# Designing a nanobody against an Arthrobacter BON domain protein

This site poses a problem of mixed chemistry: exposed aromatic side chains share a largely helical surface with charged and small polar groups. A binder has to cover the greasy parts without stripping water from polar groups that it cannot pair. The target is a BON domain-containing protein from Arthrobacter, possibly just one domain of it, and the binder is a 118-residue nanobody.

Target sequence: MTMSVDDHSAGAEGGRTAADPDSLEDLLRHAVRRAADCARLDLTVSEGVVVLSGVALRPEDKSRAGFACWCDPGVRAVYNNLTISPGPS

Starting nanobody: QVQLQESGGGLVQPGGSLRLSCIASGRTSSILIMGWFRQVPGKERTFVSGIDLGDGRLYYVNSVKGRFTISRDRAKNTVYLQMNSLKPEDTAVYYCAAHPYDTNVFYWGQGTQVTVSS

Modelled complex:
């Protein structure tokens, strides 16, 4: 083990420039799944522009999904079109 | 609306330290994530560090891990970025950002210049 973090930090796994859109999509999809709970997640990337679609479980999940994408240096814009699963009434 | 005010930038030598502050005001109760981005002239803004105010999770881009520390003062709606072991490549305008959980919009401060030069 080369590093230990004891302050409950979840290190952003990004920080490297993706080489192409398919590689960046995989990195971002994994980052979103680590950061947020989505019932369905559709993610596409074109020229650094990310589009998120699908269903987030809570409003916080929608926000965290979008933010996880912004954390990657290959991302220039995020269109967060996730809808929110119906909550308790 | 959320308003963000950064402070703490300046000119330092390589290896030096600075502490940035960002105070949030206005409608702050829905802010989920606060953090820092930086921008070099002619390039797009890039992520530096963030904190999830809901669960305390901390985020750092790899190039600053071990050198920068993000923290918060919840009572003052303030987020800090302690920047140690500064390098010339850290030179940029640093923007505070806040992301409410109920919108797709980041709120941004006006920026504070950090210059690391020998």
């Amino acid at each position: 083990m080369t590093m230990s973090v004891d302050d409950h930090s979840a290190g952003a796994e990004g920080g490297r420039t993706a080489a192409d859109p398919d590689s960046l999509e995989d990195l971002l999809r994994h980052a979103v799944r680590r950061a947020a709970d989505c019932a369905r997640l559709d993610l596409t990337v074109s020229e650094g522009v990310v589009v998120l679609s699908g269903v987030a479980l809570r409003p916080e999940d929608k926000s965290r999904a979008g933010f996880a994408c912004w954390c990657d240096p290959g991302v220039r814009a995020v269109y967060n079109n996730l809808t929110i699963s119906p909550g308790p009434s | 609306q959320v308003q963000l005010q950064e402070s703490g930038g300046g000119l330092v030598q390589p290896g030096g330290s600075l502490r940035l502050s960002c105070i949030a005001s206005g409608r702050t109760s829905s802010i989920l994530i606060m953090g820092w981005f930086r921008q070099v002239p002619g390039k797009e803004r890039t992520f530096v560090s963030g904190i999830d105010l809901g669960d305390g999770r901390l985020y750092y881009v790899n190039s600053v891990k071990g050198r920068f520390t993000i923290s918060r003062d919840r009572a003052k709606n303030t987020v800090y970025l302690q920047m140690n072991s500064l390098k010339p490549e850290d030179t940029a305008v640093y923007y505070c950002a806040a992301h409410p959980y109920d919108t797709n919009v980041f709120y941004w401060g006006q920026g504070t210049q950090v210059t690391v030069s020998s």

All structures and outcomes here are computed, and none has been checked by experiment. Residues are numbered sequentially along each chain, not by an antibody scheme.

In the starting model, binder I33, F47, Y59 and F106 surround target F67, while binder F37 and F106 meet target W70. Binder D52 and D55 form salt bridges with target R64, and binder E44 pairs with target R76. Each trial modifies the parent sequence, meaning the best nanobody so far.

## Trial 1: Y59R

Y59 in CDR2 rests against target F67. Predicted affinity following Y59R turns out about unchanged, so the parent sequence stays. The pose shifts, and arginine touches target F67 and C71. Its long aliphatic stem may stand in for the ring here.

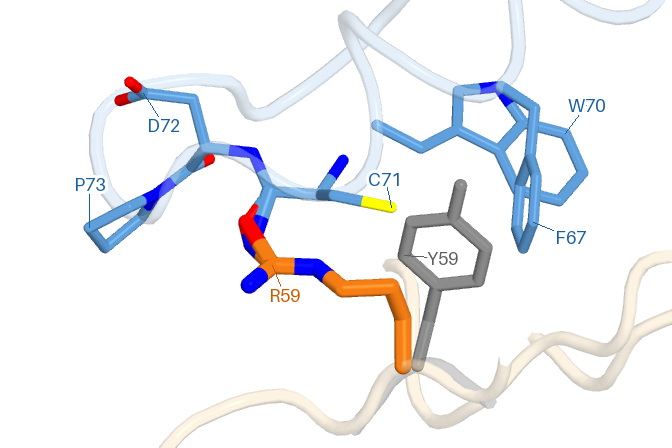
Y59R near target F67, W70 and C71, with the old binder laid onto the new pose, the old side chain gray, the new one orange and target residues blue. Dashes in these pictures mark polar contacts in a single prediction; the description keeps to bonds found in a majority of the models.

## Trial 2: Y101F

Y101 in CDR3 lies against target P59, and this replacement removes its hydroxyl. The variant's predicted affinity is maintained, and tyrosine stays. Phenylalanine still meets P59 in a shifted pose, suggesting that the hydroxyl contributes little.

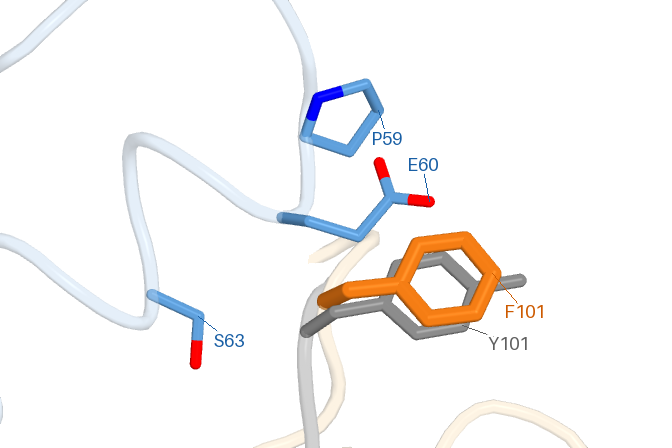
Y101F beside target P59, E60 and S63.

## Trial 3: G56Q

G56 in CDR2 has no lasting contact with the target. Modelled binding with G56Q holds, leaving the parent sequence as it is. Glutamine finds no steady partner either, which probably explains the indifference.

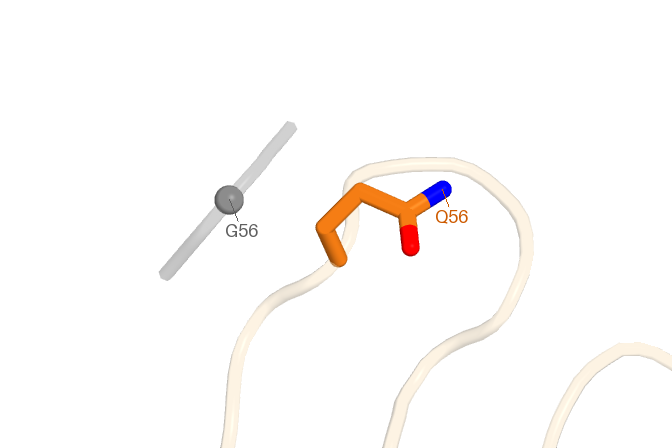
G56Q, with no target residue near enough to draw.

## Trial 4: Y101W

This replacement puts a larger ring system where Y101 meets target P59. The predicted interaction gains strength over the parent sequence, and Y101W is carried forward.

Tryptophan keeps P59, reaches target I84 and makes a backbone hydrogen bond with target K62. The pose shifts, bringing binder L32, I33 and V61 against target P59, S63 and D7, respectively, while binder H99 loses a hydrogen bond to S63. Since phenylalanine only matches tyrosine, the broader indole surface is the likely advantage.

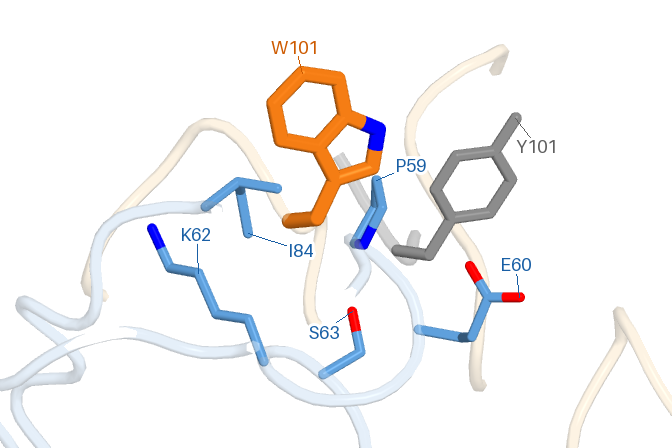
Y101W among target P59, K62, S63 and I84.

## Trial 5: D102N

D102 in CDR3 has no steady target contact, and asparagine removes its charge while keeping its size. In this variant the modelled interaction is weakened, so aspartate stays.

Asparagine also lacks a steady partner. Binder H99 regains a hydrogen bond to target S63, but binder T103 loses its backbone hydrogen bond with target K62, and binder V105 and F106 leave target Y79 and G66. The effect seems indirect, perhaps through loop shape.

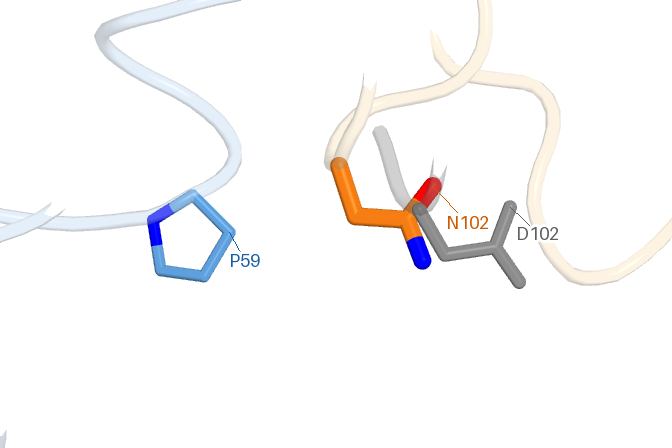
D102N near target P59, with the old binder laid onto the new pose.

## Trial 6: I33L

I33 in CDR1 now touches target S63 and F67. Computed affinity following I33L comes out about the same, and the replacement is not kept. Leucine retains both partners as the pose shifts. Among other exchanges, binder L32 trades target P59 for R64 and binder E44 recovers its salt bridge, so gains and losses may cancel.

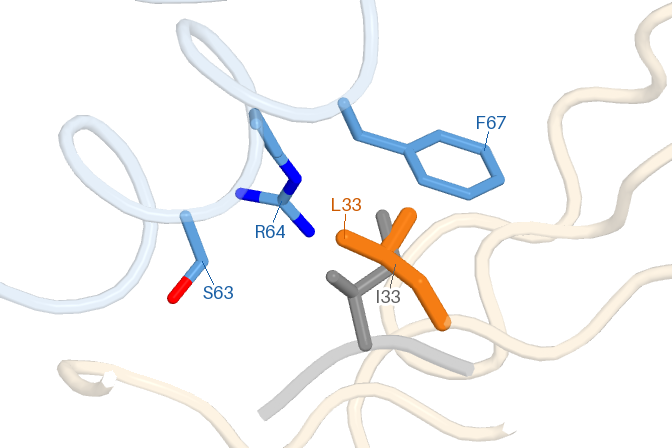
I33L beside target S63, R64 and F67.

## Trial 7: H99Y

H99 in CDR3 contacts target S63, G66 and N80, with a backbone hydrogen bond to S63 and a hydrogen bond to N80. The H99Y variant's expected affinity is maintained, and histidine stays. Tyrosine lies against target S63 and F67, while binder P100 and W101 gain backbone hydrogen bonds with S63. These additions plausibly just offset the polar contacts given up.

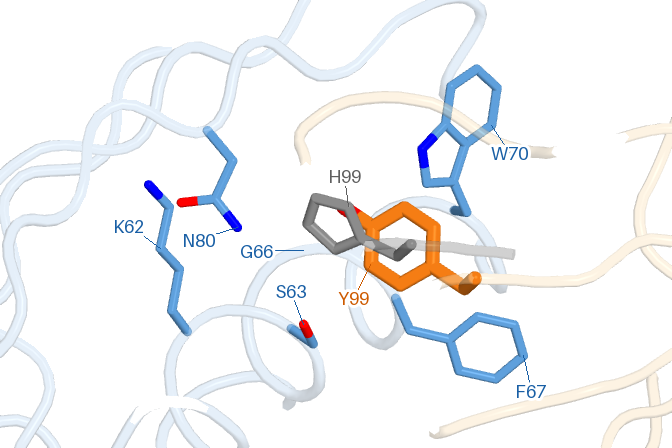
H99Y among target S63, G66, F67 and N80.

## Trial 8: H99I

Here the same histidine, with its hydrogen bonds to target S63 and N80, gives way to a branched hydrocarbon. Predicted binding with H99I improves, and it joins the parent sequence.

Isoleucine touches only target F67. In the shifted pose, binder F47 reaches target W70, binder L32 moves from target P59 to R64, and binder E44 pairs with target R76. A compact nonpolar group may let the nanobody settle over the aromatic patch better than either ring does, even though the residue itself loses partners.

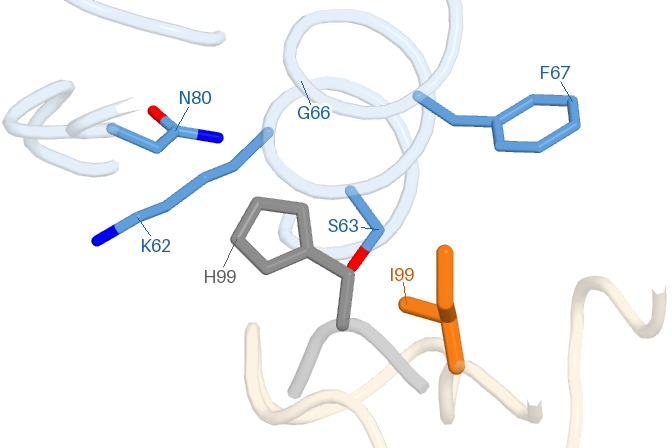
H99I with target S63, G66, F67 and N80.

## Trial 9: N104Y

N104 in CDR3 touches only target N80. The modelled interaction of the N104Y variant gains strength over the parent sequence, and tyrosine is adopted. It keeps N80, spreads across target K62, S63 and G66, and hydrogen bonds to target W70. Because glycine has no side chain, G66 probably leaves room for a flat ring to lie along the helix.

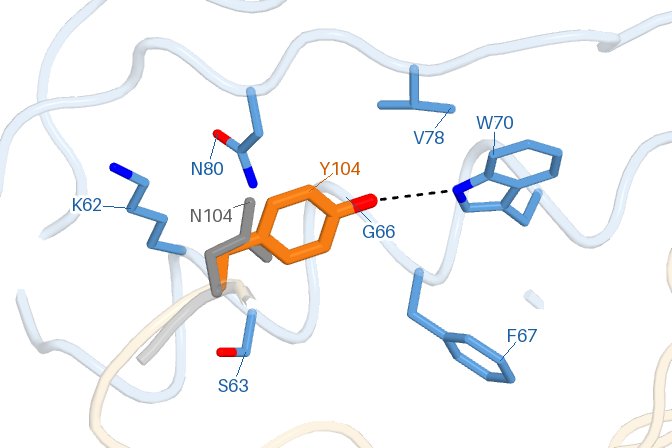
N104Y among target K62, S63, G66, W70 and N80.

## Trial 10: I33V

Binder I33 now sits against target R64 and F67, and valine shortens it by one carbon. In this variant the predicted interaction is greatly weakened, so isoleucine stays. Valine keeps F67 but loses R64, and the pose moves. Given that leucine is tolerated in trial 6, reach appears to matter more than branching pattern.

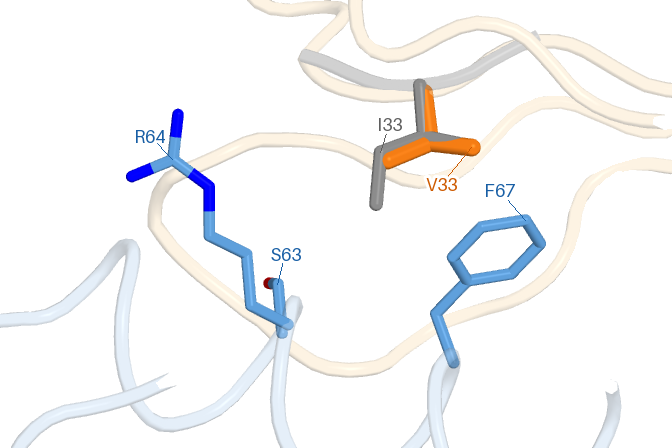
I33V beside target S63, R64 and F67.

## Trial 11: G54A

G54 in CDR2 only grazes target R64. Predicted affinity following G54A turns out lower, and glycine stays. Alanine makes the same marginal contact, while binder Y104 loses its hydrogen bond to target W70. The local contacts do not explain this, though the loop between binder D52 and D55 may need glycine's backbone freedom.

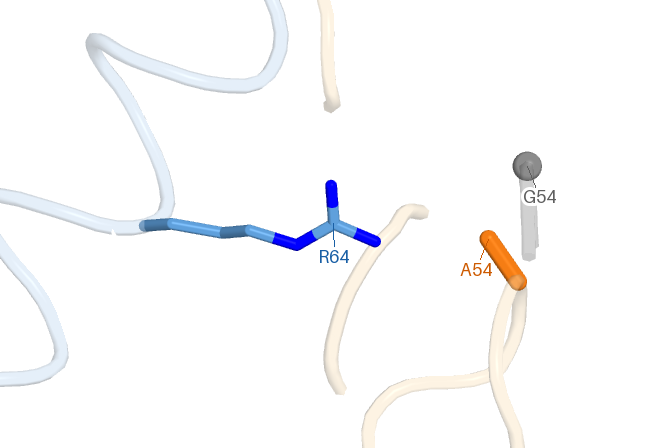
G54A next to target R64.

## Trial 12: Y59I

In the current parent sequence, Y59 covers both target F67 and C71. The Y59I variant's computed affinity decreases sharply, and it is dropped. Isoleucine touches the same residues, but binder F47 loses target C71 and binder E44 no longer lies against target R76. A shorter, beta-branched side chain may seat the neighbouring framework less well.

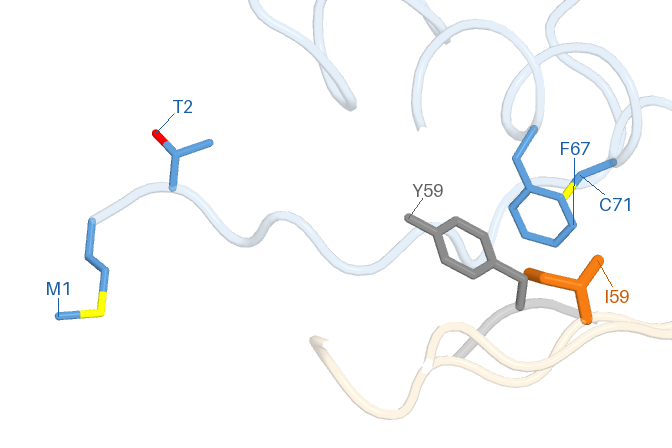
Y59I with target M1, T2, F67 and C71.

## Trial 13: R57V

R57 in CDR2 brushes target R34 and A35. Modelled binding with R57V worsens, so arginine stays. Valine contacts target M3, binder L58 and Y60 meet target T2, and L58 forms a backbone hydrogen bond with M3. These additions involve the target's N-terminal end, which may be too flexible to repay the cost of holding it still.

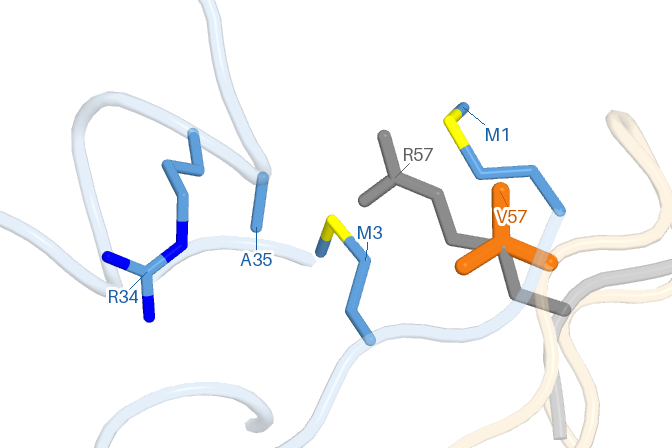
R57V near target M1, M3, R34 and A35.

## Trial 14: Y104S

Binder Y104 spans target K62, S63, G66 and N80 and hydrogen bonds to W70. With Y104S, the predicted interaction loses strength against the parent sequence, which is retained. Serine keeps only N80, as asparagine does, and binder Y59 picks up target M3. A hydroxyl without the ring apparently cannot reach across this surface.

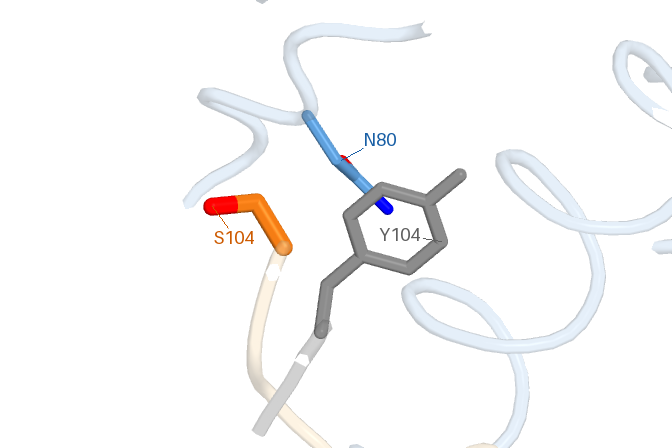
Y104S near target N80, with the old binder laid onto the new pose.

## Trial 15: Y104K

Lysine puts a long, charged chain where Y104 lies along the helix and bonds to target W70. In this variant the modelled interaction is severely weakened, and tyrosine stays. The pose shifts, leaving lysine touching only target K62. Losing the ring and bringing like charges together could explain why it fares worse than serine.

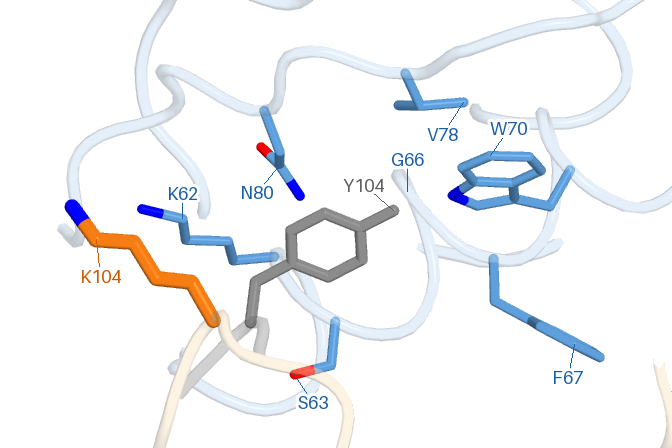
Y104K among target K62, S63, G66, W70 and N80.

## Trial 16: Y59R

Arginine is tried again at position 59, where tyrosine now contacts target F67 and C71. Expected affinity following Y59R turns out lower, so tyrosine stays. Arginine keeps both partners, so the contacts offer no clear explanation. Reaching C71 is a gain in trial 1, but here the ring already does so, perhaps with a better fit.

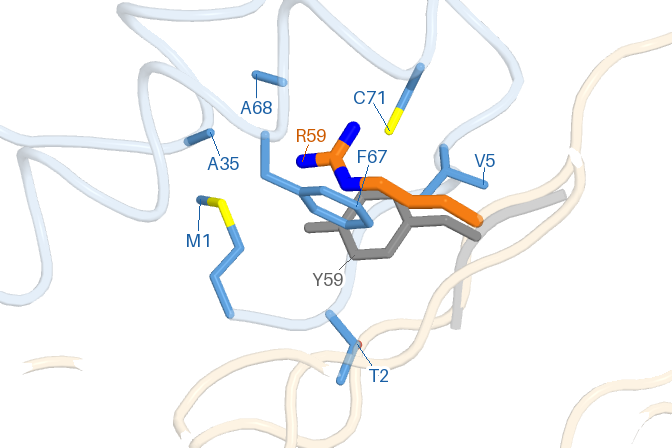
Y59R with target A35, F67, A68 and C71.

## Trial 17: Y59T/I99E

Both old residues touch target F67, and binder Y59 also meets target C71. The double variant's predicted affinity decreases steeply, and neither replacement is kept.

In a shifted pose, threonine touches target M3 instead, while glutamate meets target G66 and forms hydrogen bonds with S63 and N80, much like the earlier histidine. Binder Y104 also loses target K62. Uncovering F67 from both positions is a likely cause, but the blame cannot be divided between them.

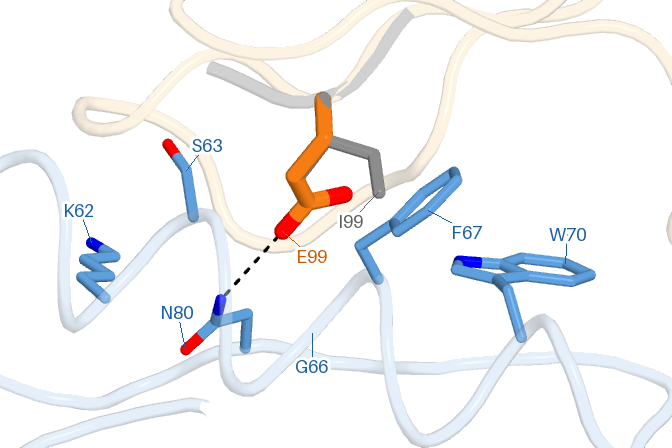
I99E among target S63, G66, F67 and N80, with the old binder laid onto the new pose.

## Trial 18: I33L/D102N

Binder I33 contacts target R64 and F67, while binder D102 only skims target P59. Predicted binding with I33L/D102N improves, and both replacements are carried forward.

Leucine keeps F67 and exchanges R64 for target S63, while asparagine stays at the edge of P59. These small changes do not clearly explain the gain. On an earlier parent sequence I33L is neutral and D102N unfavorable, so either their pairing or the intervening H99I and N104Y may matter. Neither can be credited alone.

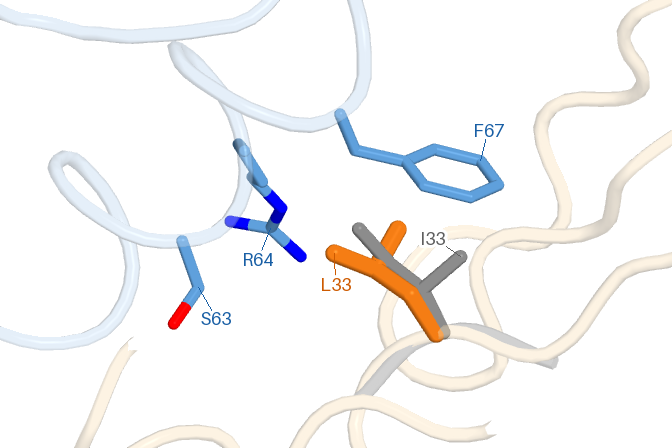
I33L beside target S63, R64 and F67, with the old binder laid onto the new pose.

## The design with I33L/H99I/Y101W/D102N/N104Y

The best design overall comes from trial 18. It is predicted to bind far better than the starting nanobody, and its interface is modelled with confidence.

Final sequence: QVQLQESGGGLVQPGGSLRLSCIASGRTSSILLMGWFRQVPGKERTFVSGIDLGDGRLYYVNSVKGRFTISRDRAKNTVYLQMNSLKPEDTAVYYCAAIPWNTYVFYWGQGTQVTVSS

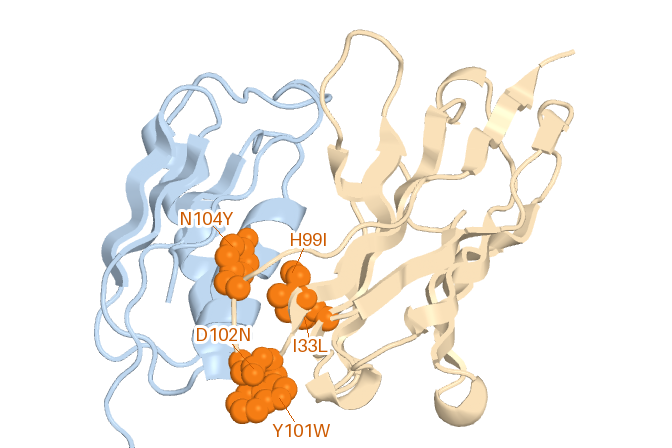
The whole final complex, with the target pale blue, the binder pale orange and side chains that differ from the start as orange spheres.

## What this target wants from a binder

The predictions favor nonpolar cover for the exposed aromatics, with binder L33, F47, Y59 and I99 around target F67, and binder F37, F47 and F106 against target W70. Among the residues tried, they prefer leucine or isoleucine at 33, tyrosine at 59 and isoleucine at 99. CDR3 also benefits from broad rings: tryptophan at 101 against target P59, and tyrosine at 104 lying over target G66 and hydrogen bonding to W70.

Around this core, the best model pairs binder D52 and D55 with target R64 and binder E44 with target R76, although no trial varies those acids. The predictions also favor keeping binder G54 and R57, the latter ending up hydrogen bonded to the backbone of target R34.

They disfavor shortening position 33, giving up the ring at 59 in the developed interface, and placing a small or positively charged residue at 104. Extra contacts with the target's N-terminal end bring no predicted benefit, and asparagine at 102 is supported only together with leucine at 33 in the later background.